# Substitutions in a nanobody designed against a VOC domain-containing protein

Target, a VOC domain-containing protein: MTGRVVHFEVPFDDADRAKAFYQEAFGWKVEEFPGMDYTIVSSGPTSDQGPTESGYINGGMAPRDAERAFKAPVIVIDVESIDDALKKIGELGGKTAVEKQPVADMGFAAYFTDPEGNVMGLWETAKS

Starting nanobody (numbered sequentially along the chain): DVQLVESGGGLVHPGGSLRLSCAASGRTYAILAMGWFRQAPGKDREFVAAISFGSGKTYYADSVQGRFTISRDNDKNSVYLQMNSLKPEDTAVYYCAAFAPNEGSSPRGYTIYWGRGTQVTVSS

Folding the sequences together gives this model.
Amino acid sequence: MTGRVVHFEVPFDDADRAKAFYQEAFGWKVEEFPGMDYTIVSSGPTSDQGPTESGYINGGMAPRDAERAFKAPVIVIDVESIDDALKKIGELGGKTAVEKQPVADMGFAAYFTDPEGNVMGLWETAKS
Amino acid sequence: DVQLVESGGGLVHPGGSLRLSCAASGRTYAILAMGWFRQAPGKDREFVAAISFGSGKTYYADSVQGRFTISRDNDKNSVYLQMNSLKPEDTAVYYCAAFAPNEGSSPRGYTIYWGRGTQVTVSS
Repeated sequence: MTGRVVHFEVPFDDADRAKAFYQEAFGWKVEEFPGMDYTIVSSGPTSDQGPTESGYINGGMAPRDAERAFKAPVIVIDVESIDDALKKIGELGGKTAVEKQPVADMGFAAYFTDPEGNVMGLWETAKS
Repeated sequence: DVQLVESGGGLVHPGGSLRLSCAASGRTYAILAMGWFRQAPGKDREFVAAISFGSGKTYYADSVQGRFTISRDNDKNSVYLQMNSLKPEDTAVYYCAAFAPNEGSSPRGYTIYWGRGTQVTVSS
């Protein structure tokens, strides 16, 4: 659980073009809900509990967002505490890119820049 | 999980009206938008209408613009589709849909939850 890659995000400038590309190239299943600027991506067999086969990770596609530093694909890493992770990231030469934010009641998300300049995501599941 | 139950379908003559209802239950506090899709025999499922829970903004397919109105119940996790000036081309199974964070261990993921559908038939 801690440190596991759990999600990916791919930025787009043209939603239809991005969807068509990944559907045709790799057979990704993509779904949209009009009015929500987000494309749901299943990269393999998926249930309501997530990927059903080892080695698959699901993700999304969303508009490029310079304010969030969302300019390139982002890997999202699961942690027990975003606050603790961001502190340790700072000590190791990284920087907070987007502060911790709640995602409904499911958990929290944040983004950081590693010492190489890559933007990465963090996820913390809410305690039940 | 989010569970969706549609009601209000039926048979109506061209030019008539119907009002579809969809009640959401389960993790309803996580829903970001709800809407309606429809599927006619032998055709792909198509978008009809949606309402954003955050902004209240509504969206319509061109084919229903001006004839259909989507609305939300303030105190309940229910949405309605008022369908006026119905045409034979509106005949389909209508599915309620909700856009929400994916349940389970897939953080920051979103999914669409679907109802079982309600039949609308417009026939002269």

All structures and outcomes here are computed rather than measured, so every effect on binding is a prediction.

Round 1. The substitution F99Y adds a hydroxyl to the binder's CDR3 residue Phe99, whose ring rests against target Phe33, Met36 and Tyr38. Against the target, F99Y is predicted to make for a better binder, and this design becomes the baseline. Tyr99 stays against target Phe33 and Met36, reaches Ile40 and hydrogen-bonds to the backbone of Tyr38. The gain probably comes from adding a polar anchor while keeping the ring in a hydrophobic patch, although contacts also shift elsewhere in CDR1 and CDR3.

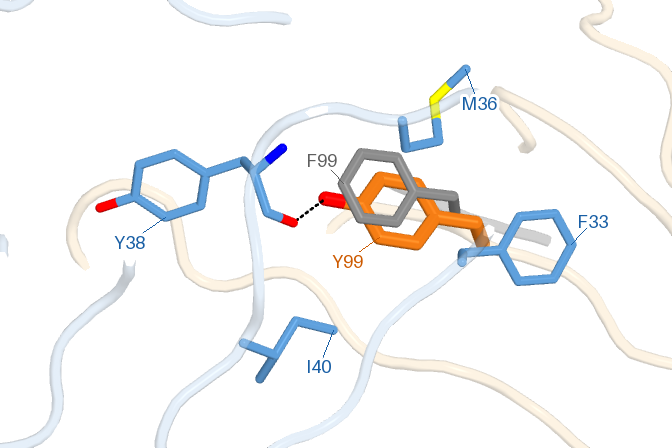
F99Y, with the old side chain in gray, the new one in orange, and target Phe33, Met36, Tyr38 and Ile40 in blue. These views use one predicted model apiece and draw its polar contacts as dashes; a bond that most other predictions lack is treated as absent in the text.

Round 2. A33S and R108Y are made together. In CDR1, Ala33 touches target Phe33 and Met36; in CDR3, Arg108 forms a salt bridge with target Glu9 and lies against Tyr38 and Val103. For this pair, predicted binding is lower, and the baseline is kept. Ser33 retains alanine's contacts, while Tyr108 adds packing against target His7 and Ala109 and a hydrogen bond to target Tyr111. The lost salt bridge is a plausible cause, but this round alone cannot separate the substitutions.

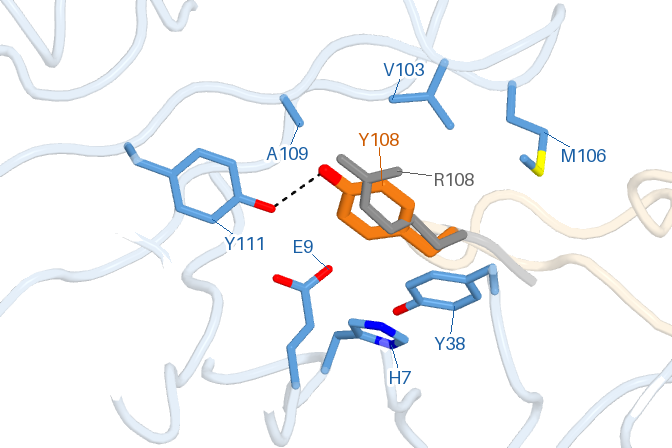
R108Y among target residues including His7, Glu9, Tyr38 and Ala109.

Round 3. R108Y is now made alone, again replacing the arginine paired with target Glu9. In terms of predicted binding, it leaves the binder inferior to the baseline and is dropped. Tyr108 lies against target His7, Glu9, Tyr38 and Val103 and hydrogen-bonds to target Glu9 and Tyr111. These neutral interactions apparently cannot replace a positive charge beside the glutamate.

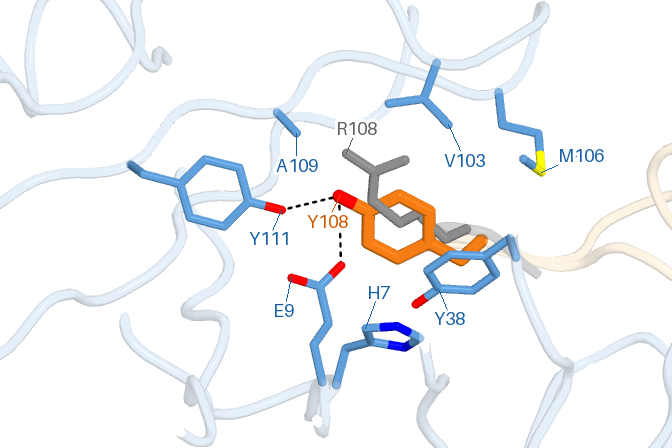
R108Y with target residues including Glu9, Tyr38, Val103 and Tyr111.

Round 4. G35D puts an aspartate at the binder's Gly35, a CDR1 residue that only grazes target Phe33. The computed verdict on binding: greatly worsened, so the glycine stays. The binder can no longer be placed reliably on the target, leaving no contacts to interpret. One possibility is that a carboxylate is both too large and too polar so near the target's phenyl ring.

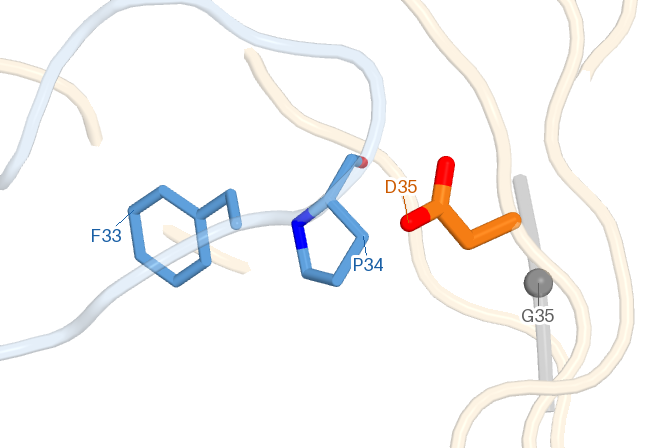
The binder's G35D beside target Phe33 and Pro34.

Round 5. M34Y alters a CDR1 methionine in marginal contact with target Phe33, while R108F replaces the arginine that bridges to target Glu9. What the pair does in the prediction is sharply reduce binding, and neither substitution is kept. No dependable bound arrangement emerges. Phenylalanine cannot form the salt bridge, and tyrosine might disturb packing beneath CDR1, but their separate effects are unknown.

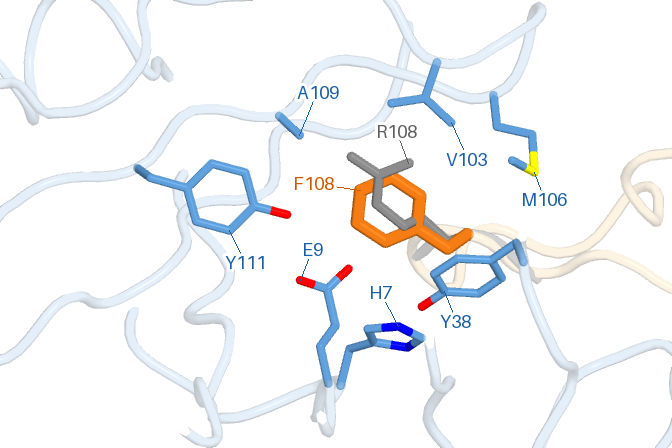
R108F with target residues including His7, Glu9, Tyr38 and Val103.

Round 6. Consider Y99V, which replaces the tyrosine that contacts target Phe33, Met36 and Ile40 and bonds to the Tyr38 backbone. Relative to the baseline, modelled affinity is lowered, so Tyr99 remains. Val99 still touches target Phe33 and Met36 but loses Ile40 and the hydrogen bond. A short, branched side chain probably cannot span this patch.

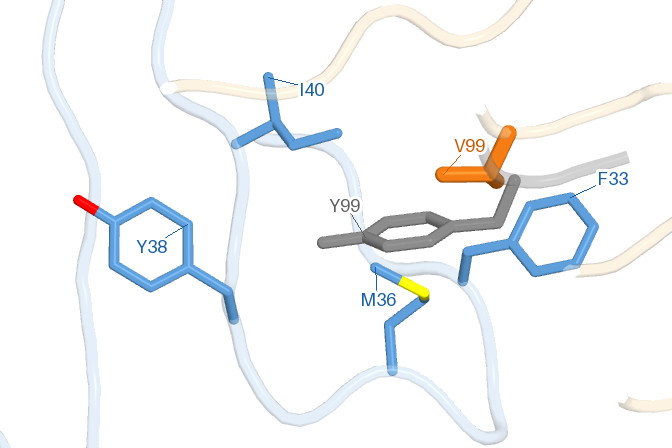
Y99V with target Phe33, Met36, Tyr38 and Ile40.

Round 7. Y99L puts leucine in place of the same tyrosine, amid target Phe33, Met36, Tyr38 and Ile40. Against the target, it is predicted to make for a much worse binder and is discarded. The modelled complex is too uncertain to yield contacts. Leucine, like valine, lacks both ring and hydroxyl, which may account for the loss, but why it fares worse than valine is unexplained.

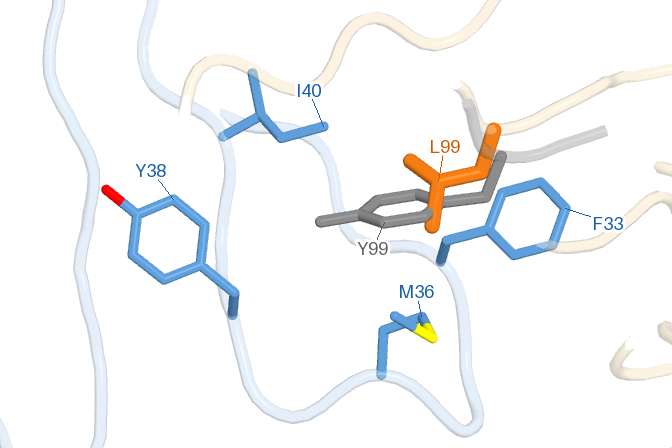
Y99L with target Phe33, Met36, Tyr38 and Ile40.

Round 8. T111Y enlarges the binder's Thr111, a CDR3 residue that scarcely reaches target Ile40 and Asp48. For T111Y, computed binding is higher, and the substitution joins the baseline. The new ring lies against Ser47 and Asp48 in a target loop. Elsewhere, binder Glu103 gains a hydrogen bond to target Gln49, and binder Arg108 settles against target His7 and Trp123. Tyrosine likely fills a gap that threonine leaves open.

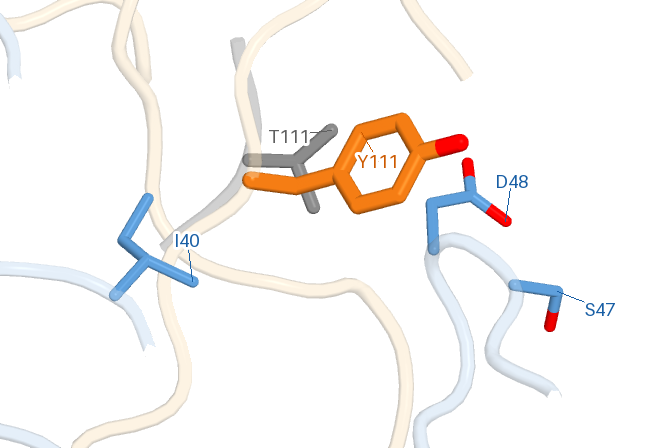
T111Y with target Ile40, Ser47 and Asp48.

Round 9. E103A and P107G shrink two CDR3 residues. Glu103 hydrogen-bonds to target Gln49 and pairs backbone to backbone with Asp48, whose negative charge lies near its own. Pro107 touches target Val6, His7 and Trp123, and its backbone bonds to His7. In terms of expected binding, the pair makes the binder superior to the baseline, and both are carried forward. Ala103 keeps the backbone bond and rests against target Asp48. Gly107 makes little contact, and binder Arg108 now supplies a backbone bond to target His7. Relief of charge repulsion and a freer loop are both plausible, but neither substitution is tested alone.

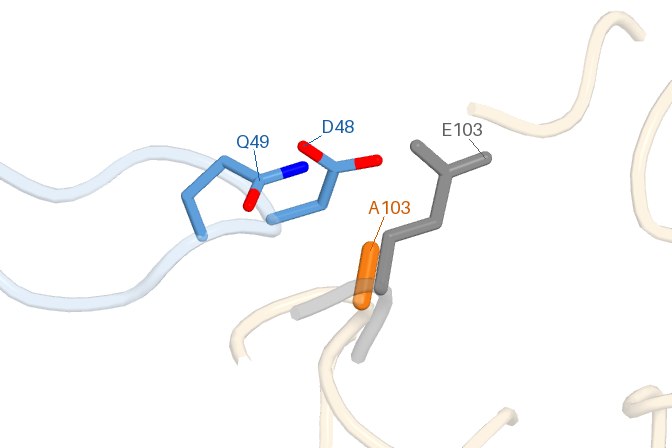
E103A with target Asp48 and Gln49.

Round 10. G109A adds a methyl group to CDR3 Gly109, which just brushes target His7. The predicted verdict on binding: about steady, and the baseline keeps its glycine. Binder Ala109 only skims target His7 and Met106, while binder Arg108 loses its packing against target Trp123. The methyl seems to find little surface to cover.

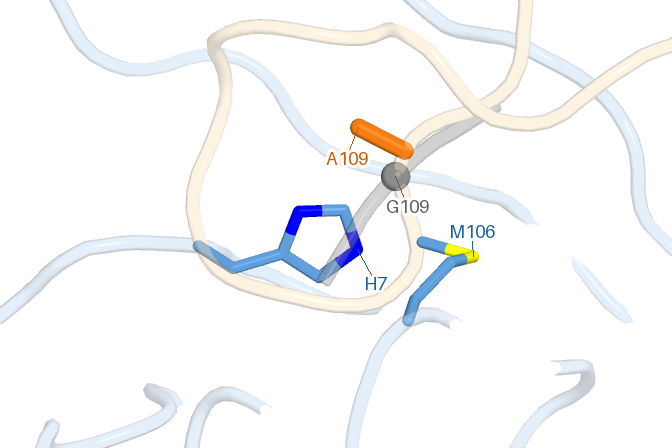
G109A with target His7 and Met106.

Round 11. G107F installs a ring at binder Gly107, which lightly contacts target Val6 and Trp123. Its modelled effect is to reduce binding, so it is not retained. Phe107 lies against target His7 and Trp123, but binder Arg108 loses its hold on His7 and approaches the like-charged target Arg4. Binder Tyr99 also loses its hydrogen bond. The bulk probably displaces CDR3 from more valuable interactions.

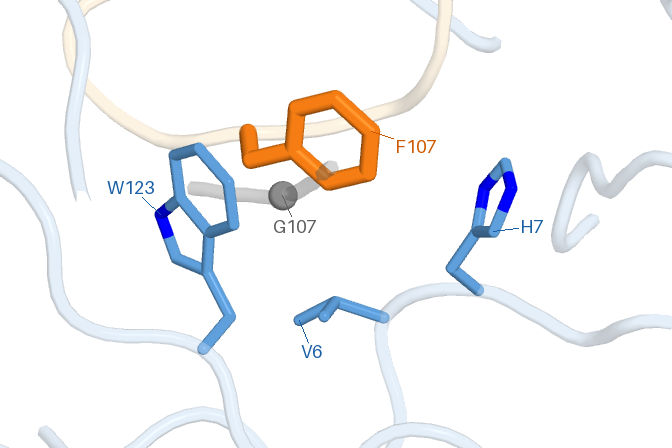
G107F with target Val6, His7 and Trp123.

Round 12. Consider R108D, which reverses the charge of the arginine that bridges to target Glu9, bonds to His7 and lies against His7, Tyr38 and Trp123. Relative to the baseline, predicted affinity is greatly lowered, and arginine stays. Asp108 keeps only the target Trp123 contact and sits near Glu9, while binder Tyr99 loses its hydrogen bond. Attraction has presumably become repulsion, consistent with the milder loss for neutral tyrosine.

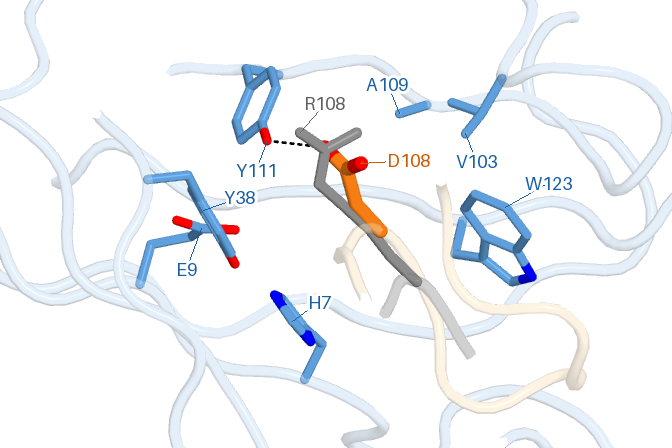
R108D with target residues including His7, Glu9, Tyr38 and Trp123.

Round 13. Y113N shortens CDR3 Tyr113, which both rests against target Asp48 and hydrogen-bonds to it. Against the target, Y113N makes for a worse binder in the prediction and is set aside. Asn113 hardly reaches target Asp48, and binder Ala103 loses its packing there too. Asparagine can form hydrogen bonds but appears too short to do so here.

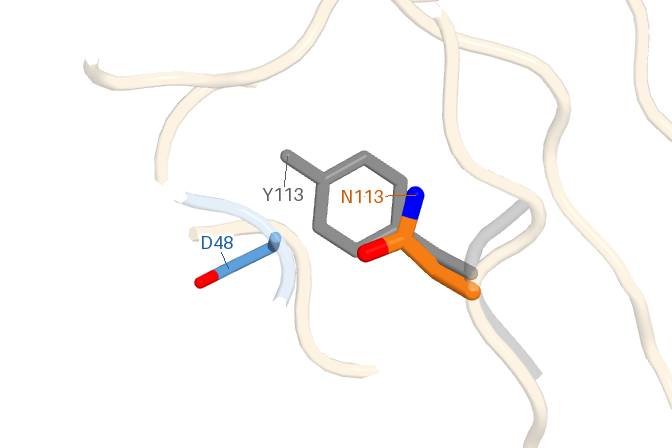
Y113N with target Asp48.

Round 14. Y111E exchanges the binder's Tyr111, seated against target Ser47 and Asp48, for glutamate. For Y111E, computed binding is far lower, and the baseline stands. Glu111 makes only glancing contact with target Ile40 and Asp48, and binder Asp1 and Ala103 lose their backbone hydrogen bonds to Asp48. Removing the ring and bringing an acid near that aspartate probably loosens the grip on the whole loop.

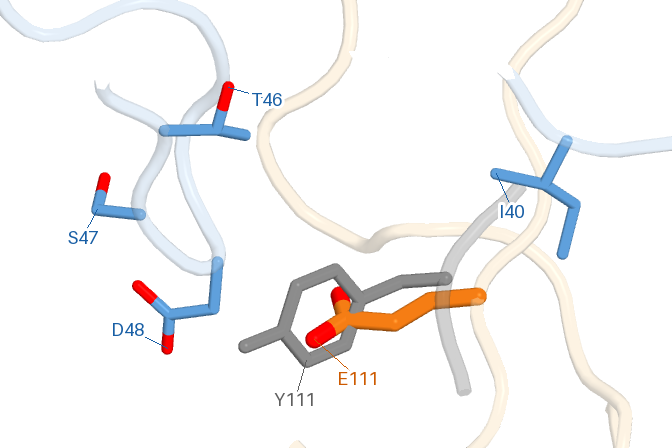
The binder's Y111E with target Ile40, Thr46, Ser47 and Asp48.

Round 15. Y110M replaces CDR3 Tyr110, which lies against target Tyr38 and Ile40. In terms of modelled binding, it makes the binder inferior to the baseline and is not adopted. Met110 keeps the contact with target Ile40 but loses Tyr38, suggesting that a flat ring covers both better than a flexible chain does.

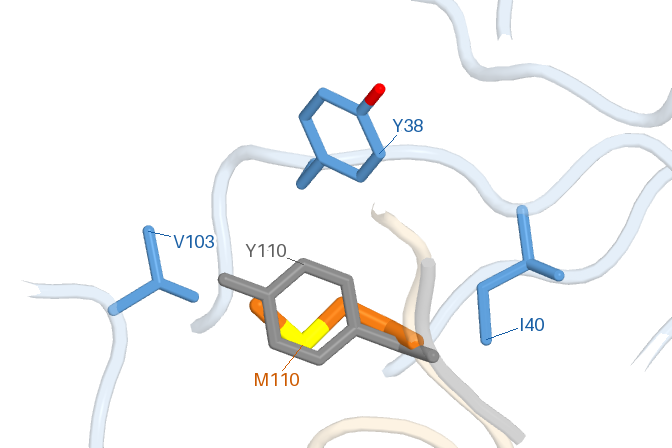
Y110M with target Tyr38, Ile40 and Val103.

The best design is the baseline from round 9, carrying F99Y, E103A, P107G and T111Y. It is predicted to bind far better than the starting nanobody, and its interface is modelled with confidence.

Final sequence: DVQLVESGGGLVHPGGSLRLSCAASGRTYAILAMGWFRQAPGKDREFVAAISFGSGKTYYADSVQGRFTISRDNDKNSVYLQMNSLKPEDTAVYYCAAYAPNAGSSGRGYYIYWGRGTQVTVSS

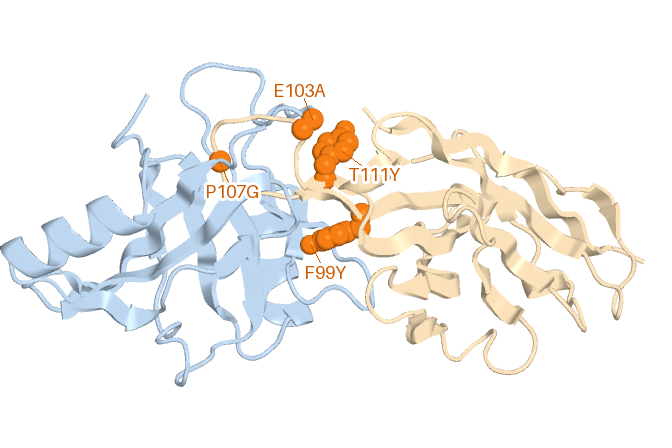
The final complex, with the target in pale blue, the binder in pale orange and side chains that differ from the start as orange spheres.

The predictions favor a binder whose CDR3 engages three parts of this target. The hydrophobic patch of target Phe33, Met36, Tyr38 and Ile40 suits aromatic rings at binder positions 99 and 110, with a hydroxyl at 99 to reach the target backbone. Target Glu9 calls for a positive partner, supplied by binder Arg108. The target loop around Asp48 suits tyrosines at binder positions 111 and 113. Small residues at binder positions 103 and 107 are favored as a pair. The predictions disfavor acidic side chains facing target Glu9 or Asp48, aspartate at binder position 35, a bulky ring at 107, and the non-aromatic replacements tried for the interface tyrosines.